User: An exposed tryptophan sits in a loop of my target, the T20D4.11-like domain-containing protein from Caenorhabditis nigoni. How does a 74-residue minibinder meet it?

Target sequence: MLDSKLLKFSMAIEFPECRDKMESNKTACFENWDPFPDALDEEKDEKKKEELKKDGCKNYFGKDKCLKKFITETCSEKEWQRFHDHFISYGNFFLSCDFKDV

Starting binder: NKLKRSLAKILFYAITDIELIFAKSRREHGNSKKGRERARKAALRKVKYYRDNYVHLEKYTEKLREFVDILFNQ

Computed backbone of the complex, before any changes:
């Protein structure tokens, strides 16, 4: 039935506090989070450009998946799981990432 | 002059701002047509804000509008 939509709203309501904490907690992982840098857009060699995109998708959640630890410790395991599940879909939609091995 | 920030961070903030607008509307107004249309307009204003203020988001503006339509037509 459609009552699960309220549950999705509940989870979203809790996220603003998590997002504020993430911004305030200036760790290297989140501060340097730039998996798709300007160099990718500026690359003229199509093969090198595709490799940079694949690397960005592979490290979408930071080098060595550092965002997992960062969000878990800053907010909670529940907030990390929600971030991960949501941004897999958005990484595919906006950035054409294939997250089969993430 | 547009601000330059990590694409991933800007998309993270843009997407979550839109989601928060949606969630607040559903909490305060349920699934009413008037509440959804008001919230949809607020979300589109947020898309315009990011387009106008961040270097990377100009080329993602249509995808952000599509995201708003998908989310607010549920």
């Amino acid at each position: 039935m459609l009552d699960s939509k309220l549950l999705k709203f509940s989870m979203a309501i809790e996220f603003p506090e998590c997002r504020d904490k993430m911004e305030s907690n200036k760790t290297a992982c989140f501060e340097n989070w730039d998996p798709f840098p300007d160099a990718l857009d500026e690359e003229k060699d199509e093969k090198k450009k595709e490799e940079l995109k694949k690397d960005g998708c592979k490290n979408y959640f930071g080098k060595d998946k550092c965002l997992k630890k960062f969000i878990t410790e800053t907010c909670s395991e529940k907030e990390w799981q929600r971030f991960h599940d949501h941004f897999i879909s958005y990484g595919n939609f906006f950035l054409s990432c294939d997250f089969k091995d993430v | 002059n547009k601000l330059k920030r990590s694409l991933a961070k800007i998309l993270f903030y843009a997407i979550t701002d839109i989601e928060l607008i949606f969630a607040k509307s559903r909490r305060e107004h349920g699934n009413s047509k008037k509440g959804r249309e008001r919230a949809r307009k607020a979300a589109l204003r947020k898309v315009k804000y990011y387009r106008d203020n961040y270097v990377h988001l100009e080329k993602y503006t249509e995808k952000l509008r599509e995201f708003v339509d998908i989310l607010f037509n549920q």

Advisor: Every structure and binding effect here is computed, with nothing measured. That tryptophan, target Trp33, touches Ala8, Lys9 and Phe12 on the binder's first helix, which continues past target Arg19 and Pro16. The binder's third helix covers target Phe93 and Phe94 and reaches Asp38 and Asp41.

User: For the first step, is the binder weaker or stronger with D52N?

Advisor: Neither, by prediction. Binder position 52, in the second helix, makes no lasting target contact as aspartate or asparagine, so its charge seems to matter little. The starting design stays.

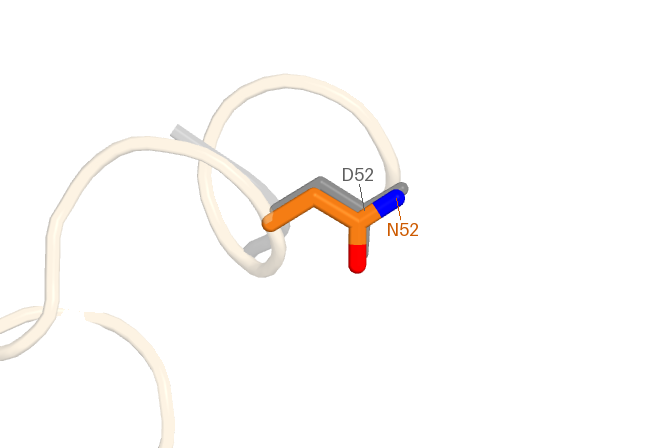
D52N, with no target residue near enough to draw; close-ups show old side chains in gray, new ones in orange and target residues in blue. Dashes in these pictures mark polar contacts in a single prediction; the discussion ignores those that don't recur across predictions.

User: Is A8M/E19L better, worse or the same for binding?

Advisor: Better, as modelled, and both swaps carry forward. Binder Ala8 touches only target Trp33 and Pro35, while the longer, flexible methionine also reaches Phe36, Tyr60 and Leu95. Binder Leu19 gives up the glutamate's hydrogen bond to target Tyr90 but lies against that ring and Met11. Fuller hydrophobic burial probably helps, though the swaps share the credit.

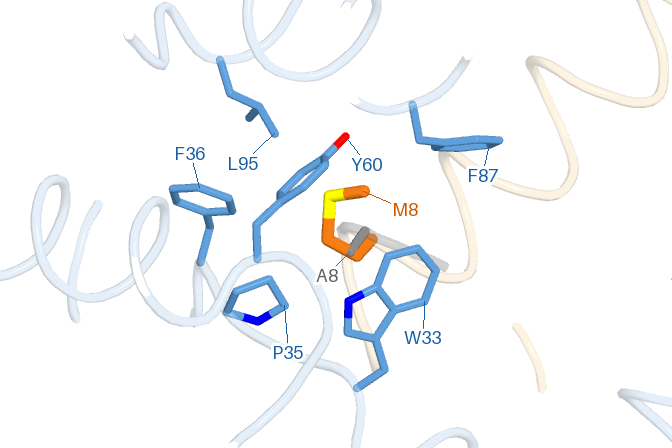
A8M beside target Trp33, Pro35, Phe36, Tyr60, Phe87 and Leu95.

User: True or false: against the best design so far, M8A/L19E/K46R changes binding very little.

Advisor: False; predicted binding deteriorates, so the swaps are dropped. Binder Ala8 no longer reaches target Phe36, Tyr60 or Leu95, and Glu19 regains its bond to target Tyr90 but leaves Met11. Binder position 46 stays clear of the target. Undoing the earlier pair is the likely cost.

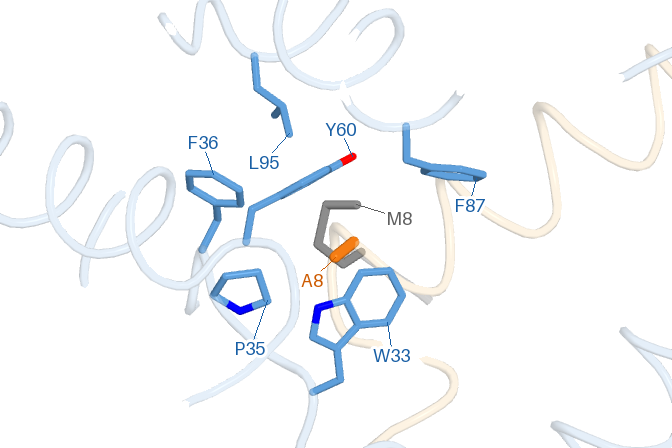
M8A amid target Trp33, Pro35, Phe36, Tyr60, Phe87 and Leu95.

User: Weaker or stronger with K9T/A23G?

Advisor: Weaker, the prediction says, and neither stays. Binder Lys9 lays its long stem along target Phe30 and Trp33 and forms a salt bridge with Glu31. Threonine holds on to Phe30, hydrogen-bonding to its backbone, but loses the other partners. Binder Gly23 only grazes the target and may loosen the first helix, so either swap could be responsible.

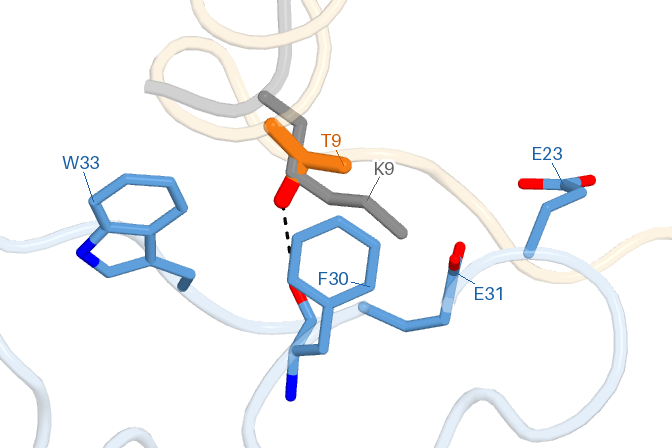
K9T with target Glu23, Phe30, Glu31 and Trp33.

User: How does F22Y/H56K compare: better, worse or the same?

Advisor: It is predicted to be better and becomes the best design so far. In the binder's third helix, Lys56 turns the histidine's hydrogen bond with target Asp38 into a salt bridge. Binder Tyr22 just brushes target Phe9, where phenylalanine had no steady partner. The charge pair is the more obvious explanation, but this step doesn't isolate it.

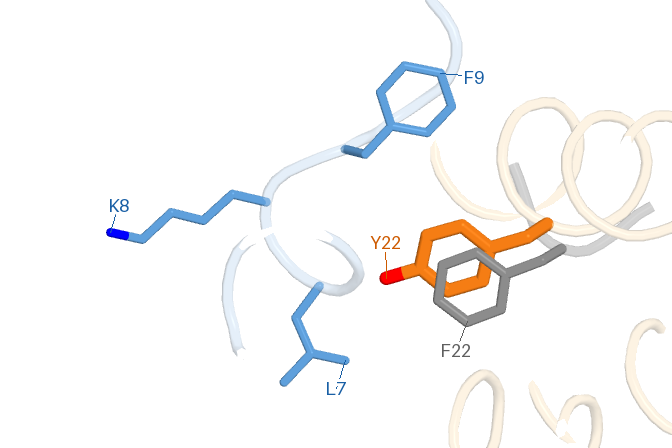
F22Y near target Leu7, Lys8 and Phe9.

User: True or false: K46A makes little difference to binding.

Advisor: False; computed binding improves, and Ala46 is kept. Neither residue at this binder position has a steady target contact, and binder Leu11 even loses touch with target Phe94, so the contacts don't explain the gain. Alanine may simply stabilize the second helix.

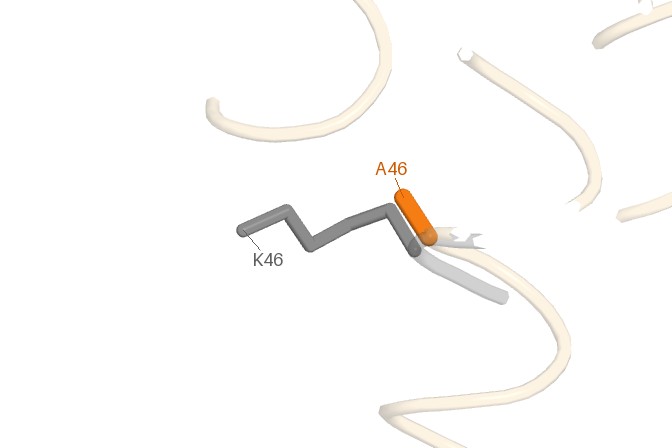
K46A, with no target residue close enough to show.

User: Does R27L make the binder weaker or stronger?

Advisor: Weaker in the model, so Arg27 stays. This arginine, far along the binder's first helix, skims target Phe9 and Ile13, while leucine settles against Ile13. That looks like a sensible hydrophobic match, and the contacts leave the loss unexplained.

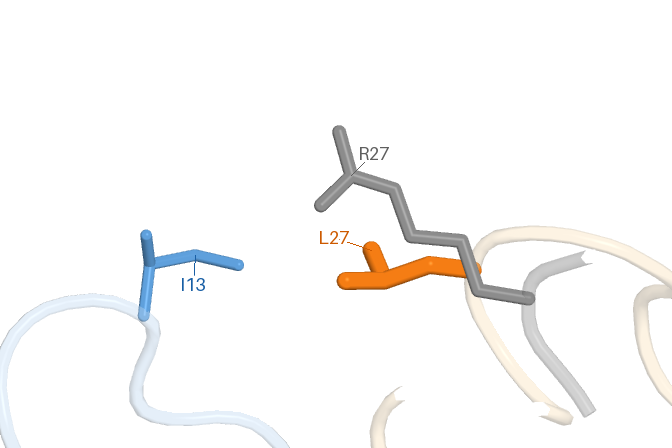
R27L next to target Ile13.

User: Is I15L/T16M better, worse or the same as the best design so far?

Advisor: Far worse, by prediction, and it is set aside. Binder Leu15 still meets target Tyr90 and Phe94, as isoleucine does. Binder Thr16, however, fits against target Phe15 and Phe87 and hydrogen-bonds to Arg19; methionine reaches Met11 but loses both Phe87 and that bond. Binder Tyr13 also stops resting on target Arg19. This spot may need a small polar side chain, though Leu15 could share the blame.

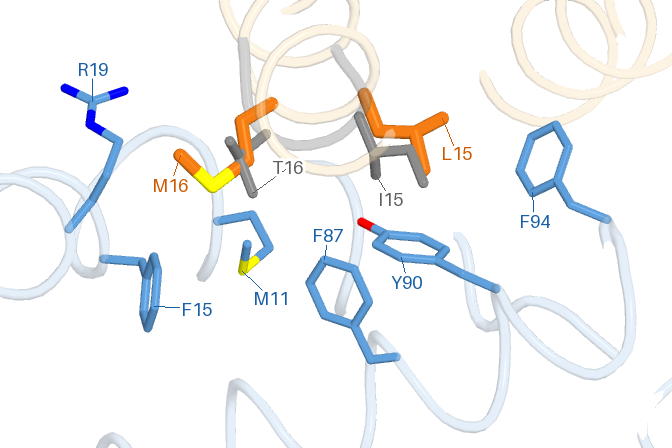
I15L/T16M among target Met11, Phe15, Arg19, Phe87, Tyr90 and Phe94.

User: True or false: K56Y leaves binding nearly unchanged.

Advisor: False; modelled binding deteriorates sharply, and Lys56 remains. Tyrosine touches target Asp38 and hydrogen-bonds to it, but cannot form the salt bridge. With the earlier histidine also limited to a hydrogen bond, this suggests the acid prefers a positive partner.

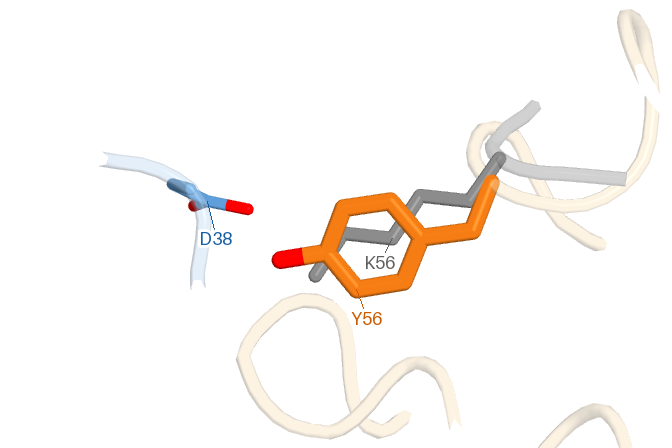
K56Y facing target Asp38.

User: Weaker or stronger with L19W?

Advisor: Much weaker, as predicted, so Leu19 stays. The binder's leucine now rests on target Ala12, whereas tryptophan turns toward Leu7, Ser10 and Met11 and bonds to the Ser10 backbone. Meanwhile binder Phe12 loses target Trp33, and binder Thr16 loses target Phe87. The big ring seems to gain peripheral contacts at the center's expense.

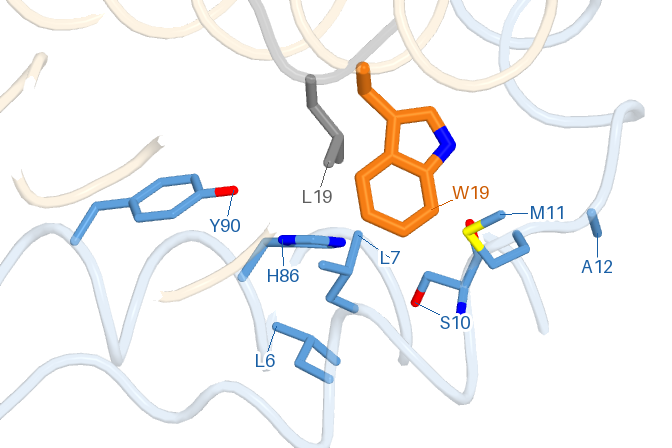
L19W with target Leu6, Leu7, Ser10, Met11, Ala12, His86 and Tyr90.

User: Better, worse or the same for K9E/L11Q/F67T?

Advisor: Far worse in the prediction, with no reliable placement of the binder, so none is kept. Only the old contacts can guide us. Binder Lys9 pairs with target Glu31, which a glutamate would probably repel. Binder Leu11 covers target Leu95, and binder Phe67 covers target Leu6, Tyr90 and Phe94, all surfaces poorly suited to polar replacements. Any of these swaps could be at fault.

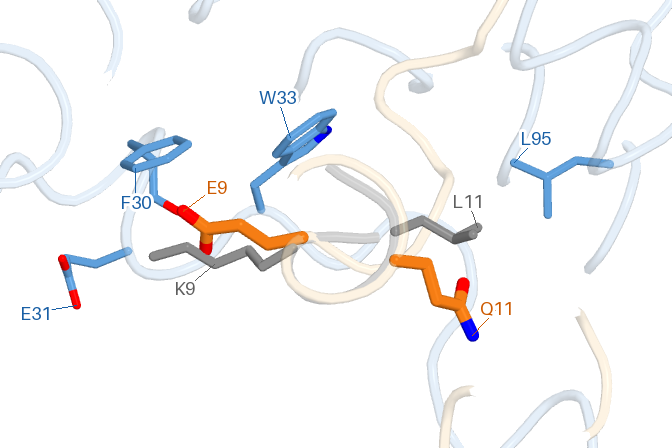
K9E and L11Q, laid onto the earlier design's pose, with target Phe30, Glu31, Trp33 and Leu95.

User: True or false: L20F/Y60W hardly affects binding.

Advisor: False; binding is expected to deteriorate, and both are dropped. Binder Phe20 extends the leucine's contact with target Pro16 to Ala12, Phe15 and Arg19. Binder Trp60 adds target Phe94 to the tyrosine's contact with Leu95. Yet binder Leu11 loses target Leu95, and binder Lys63 loses its bond to the target's Phe93 backbone. The larger rings may be displacing their neighbors.

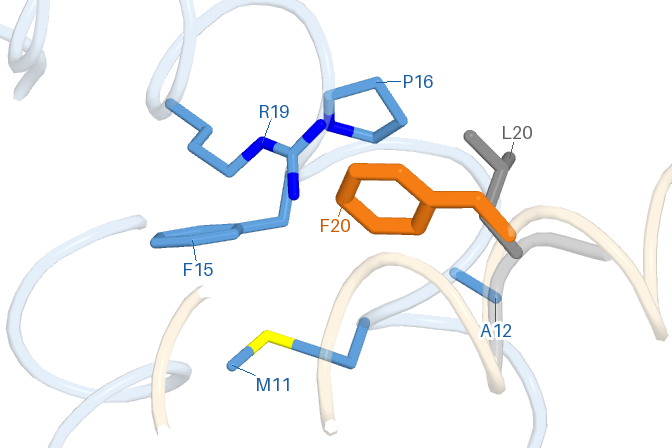
L20F beside target Met11, Ala12, Phe15, Pro16 and Arg19.

User: Is the binder weaker or stronger with L7Y/F12D?

Advisor: Far weaker, by prediction, and it finds no convincing position on the target, so both are discarded. Binder Leu7 only skirts target Asp34, Phe36 and Leu95. Binder Phe12 is buried among target Phe15, Arg19, Met22, Phe30, Trp33, Phe83 and Phe87. Replacing that ring with a short, charged aspartate is the likelier cause, though it isn't tested alone.

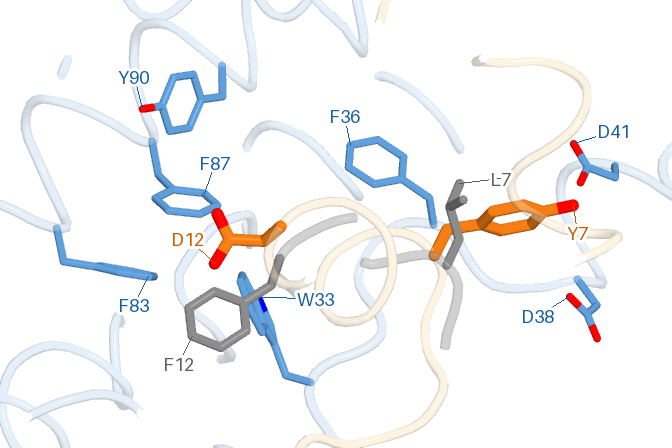
L7Y/F12D, overlaid on the earlier design's pose, with target Trp33, Phe36, Asp38, Asp41, Phe83, Phe87 and Tyr90.

User: Is L19M better, worse or the same?

Advisor: Worse, as computed, so leucine stays. The binder's methionine leaves target Ala12 and stretches toward Leu6, Phe9 and Ser10. Like tryptophan, it strays from the leucine's spot, suggesting that compact shape matters here as well as hydrophobicity.

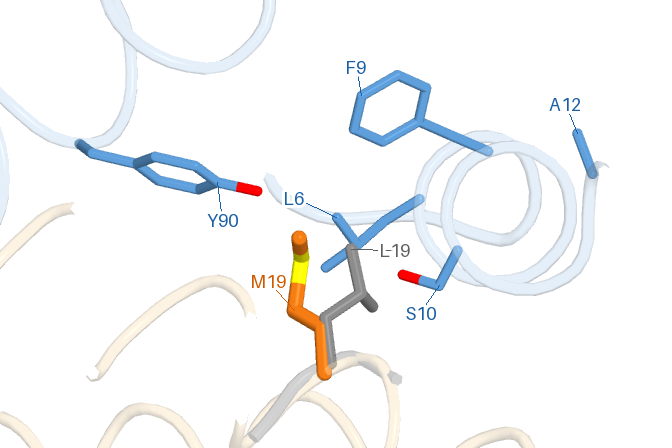
L19M near target Leu6, Phe9, Ser10, Ala12 and Tyr90.

User: True or false: K4R/Y13F changes binding very little.

Advisor: True, according to the prediction, and the best design so far stands. Binder position 4, in the opening loop, has no steady partner either way. Binder Phe13 loses the tyrosine's hydrogen bond to target Glu23, but still lies against Arg19 and Glu23 and adds Phe30. The ring appears to matter more than its hydroxyl.

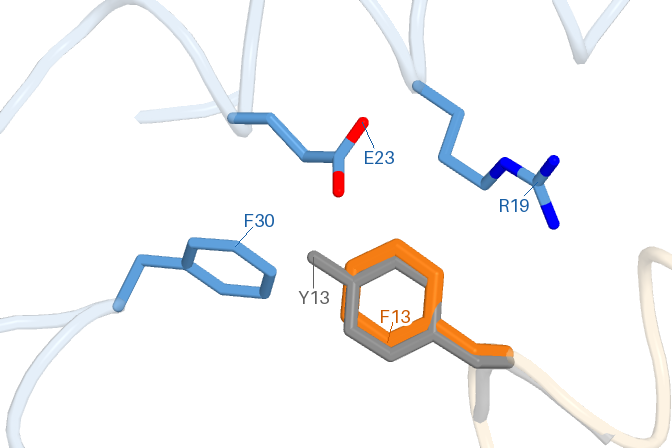
Y13F with target Arg19, Glu23 and Phe30.

User: Weaker or stronger with Y13N/L19Y/E66V?

Advisor: Much weaker in the model, and the binder shifts on the target, so nothing carries forward. Binder Asn13 hydrogen-bonds to target Arg19 but loses the ring's packing there and at Glu23. Binder Tyr19 moves from target Ala12 to Leu7, while binder Val66 touches target Phe93 as glutamate does. Binder Phe12 also loses target Met22 and Phe30. The swaps at 13 and 19 are plausible causes, but can't be separated.

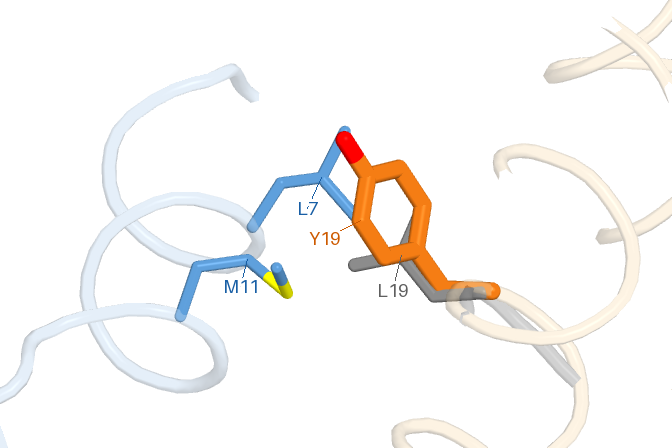
L19Y, with the old binder laid onto the new pose, beside target Leu7 and Met11.

User: Would R27W be better, worse or the same?

Advisor: Worse, by prediction, so Arg27 remains. Tryptophan loses even the binder arginine's light touch on target Phe9 and Ile13 and finds no steady replacement. Leucine also fares worse despite closer contact, so packing alone doesn't account for this position.

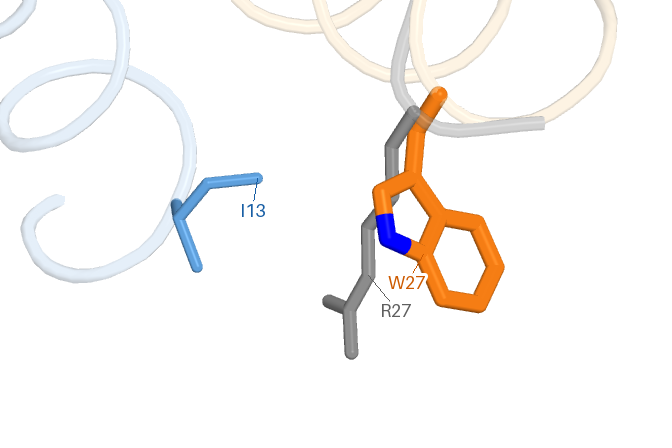
R27W near target Ile13.

User: True or false: against the best design so far, L20Y/R26L/R27L changes binding very little.

Advisor: False; predicted binding improves, and all three swaps are kept. Binder Tyr20 retains the leucine's contact with target Pro16 and adds Ile13. Binder Leu27 rests firmly on target Phe9 and Ile13, and binder Lys24 joins in at Ile13. Binder Leu26 loses the arginine's faint contact with target Leu7. Since R27L alone is unfavorable, the gain depends on its companions, perhaps because together they enclose Ile13.

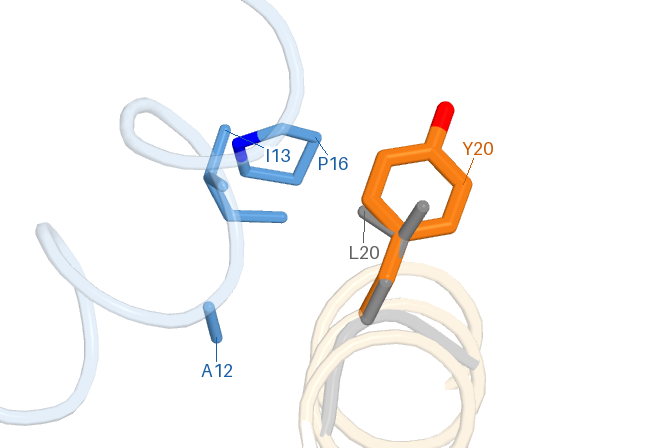
L20Y beside target Ala12, Ile13 and Pro16.

User: Which design is best overall?

Advisor: The one from that step, carrying A8M/E19L/L20Y/F22Y/R26L/R27L/K46A/H56K. Its modelled interface is confident, and it is predicted to bind far better than the starting design.

Final binder: NKLKRSLMKILFYAITDILYIYAKSLLEHGNSKKGRERARKAALRAVKYYRDNYVKLEKYTEKLREFVDILFNQ

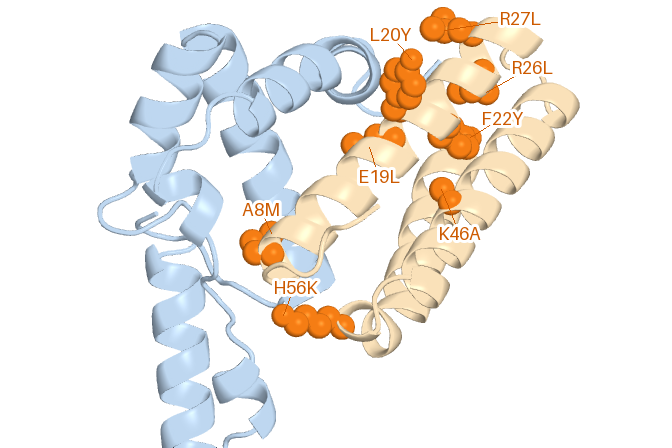
The whole final complex, with the target pale blue, the binder pale orange and side chains that differ from the start as orange spheres.

User: What does this target want from a binder?

Advisor: The predictions favor a hydrophobic core around target Trp33 and Phe87, filled by an aromatic ring at binder position 12 and a long nonpolar chain at 8. Binder Leu11, Ile15 and Phe67 extend that cover over target Tyr90, Phe94 and Leu95. Around target Arg19, the favored arrangement has a ring at binder position 13, a small hydrogen-bonding threonine at 16 and a salt bridge from Asp17. Binder position 19 does best with compact leucine, and Tyr20 with Leu27 suits the target's Phe9, Ile13 and Pro16 patch when introduced alongside Leu26.

At the rim, the models favor binder lysines at 9, 56 and 59, facing target Glu31, Asp38 and Asp41. Away from the interface, they prefer alanine at binder position 46.

They argue against charged or polar replacements for the core's nonpolar residues, removing the positive charge at binder position 9 or 56, bulky or long side chains at 19, and replacing Arg27 alone with leucine or tryptophan. Extra contacts are a poor guide to predicted affinity when they disturb the central ones.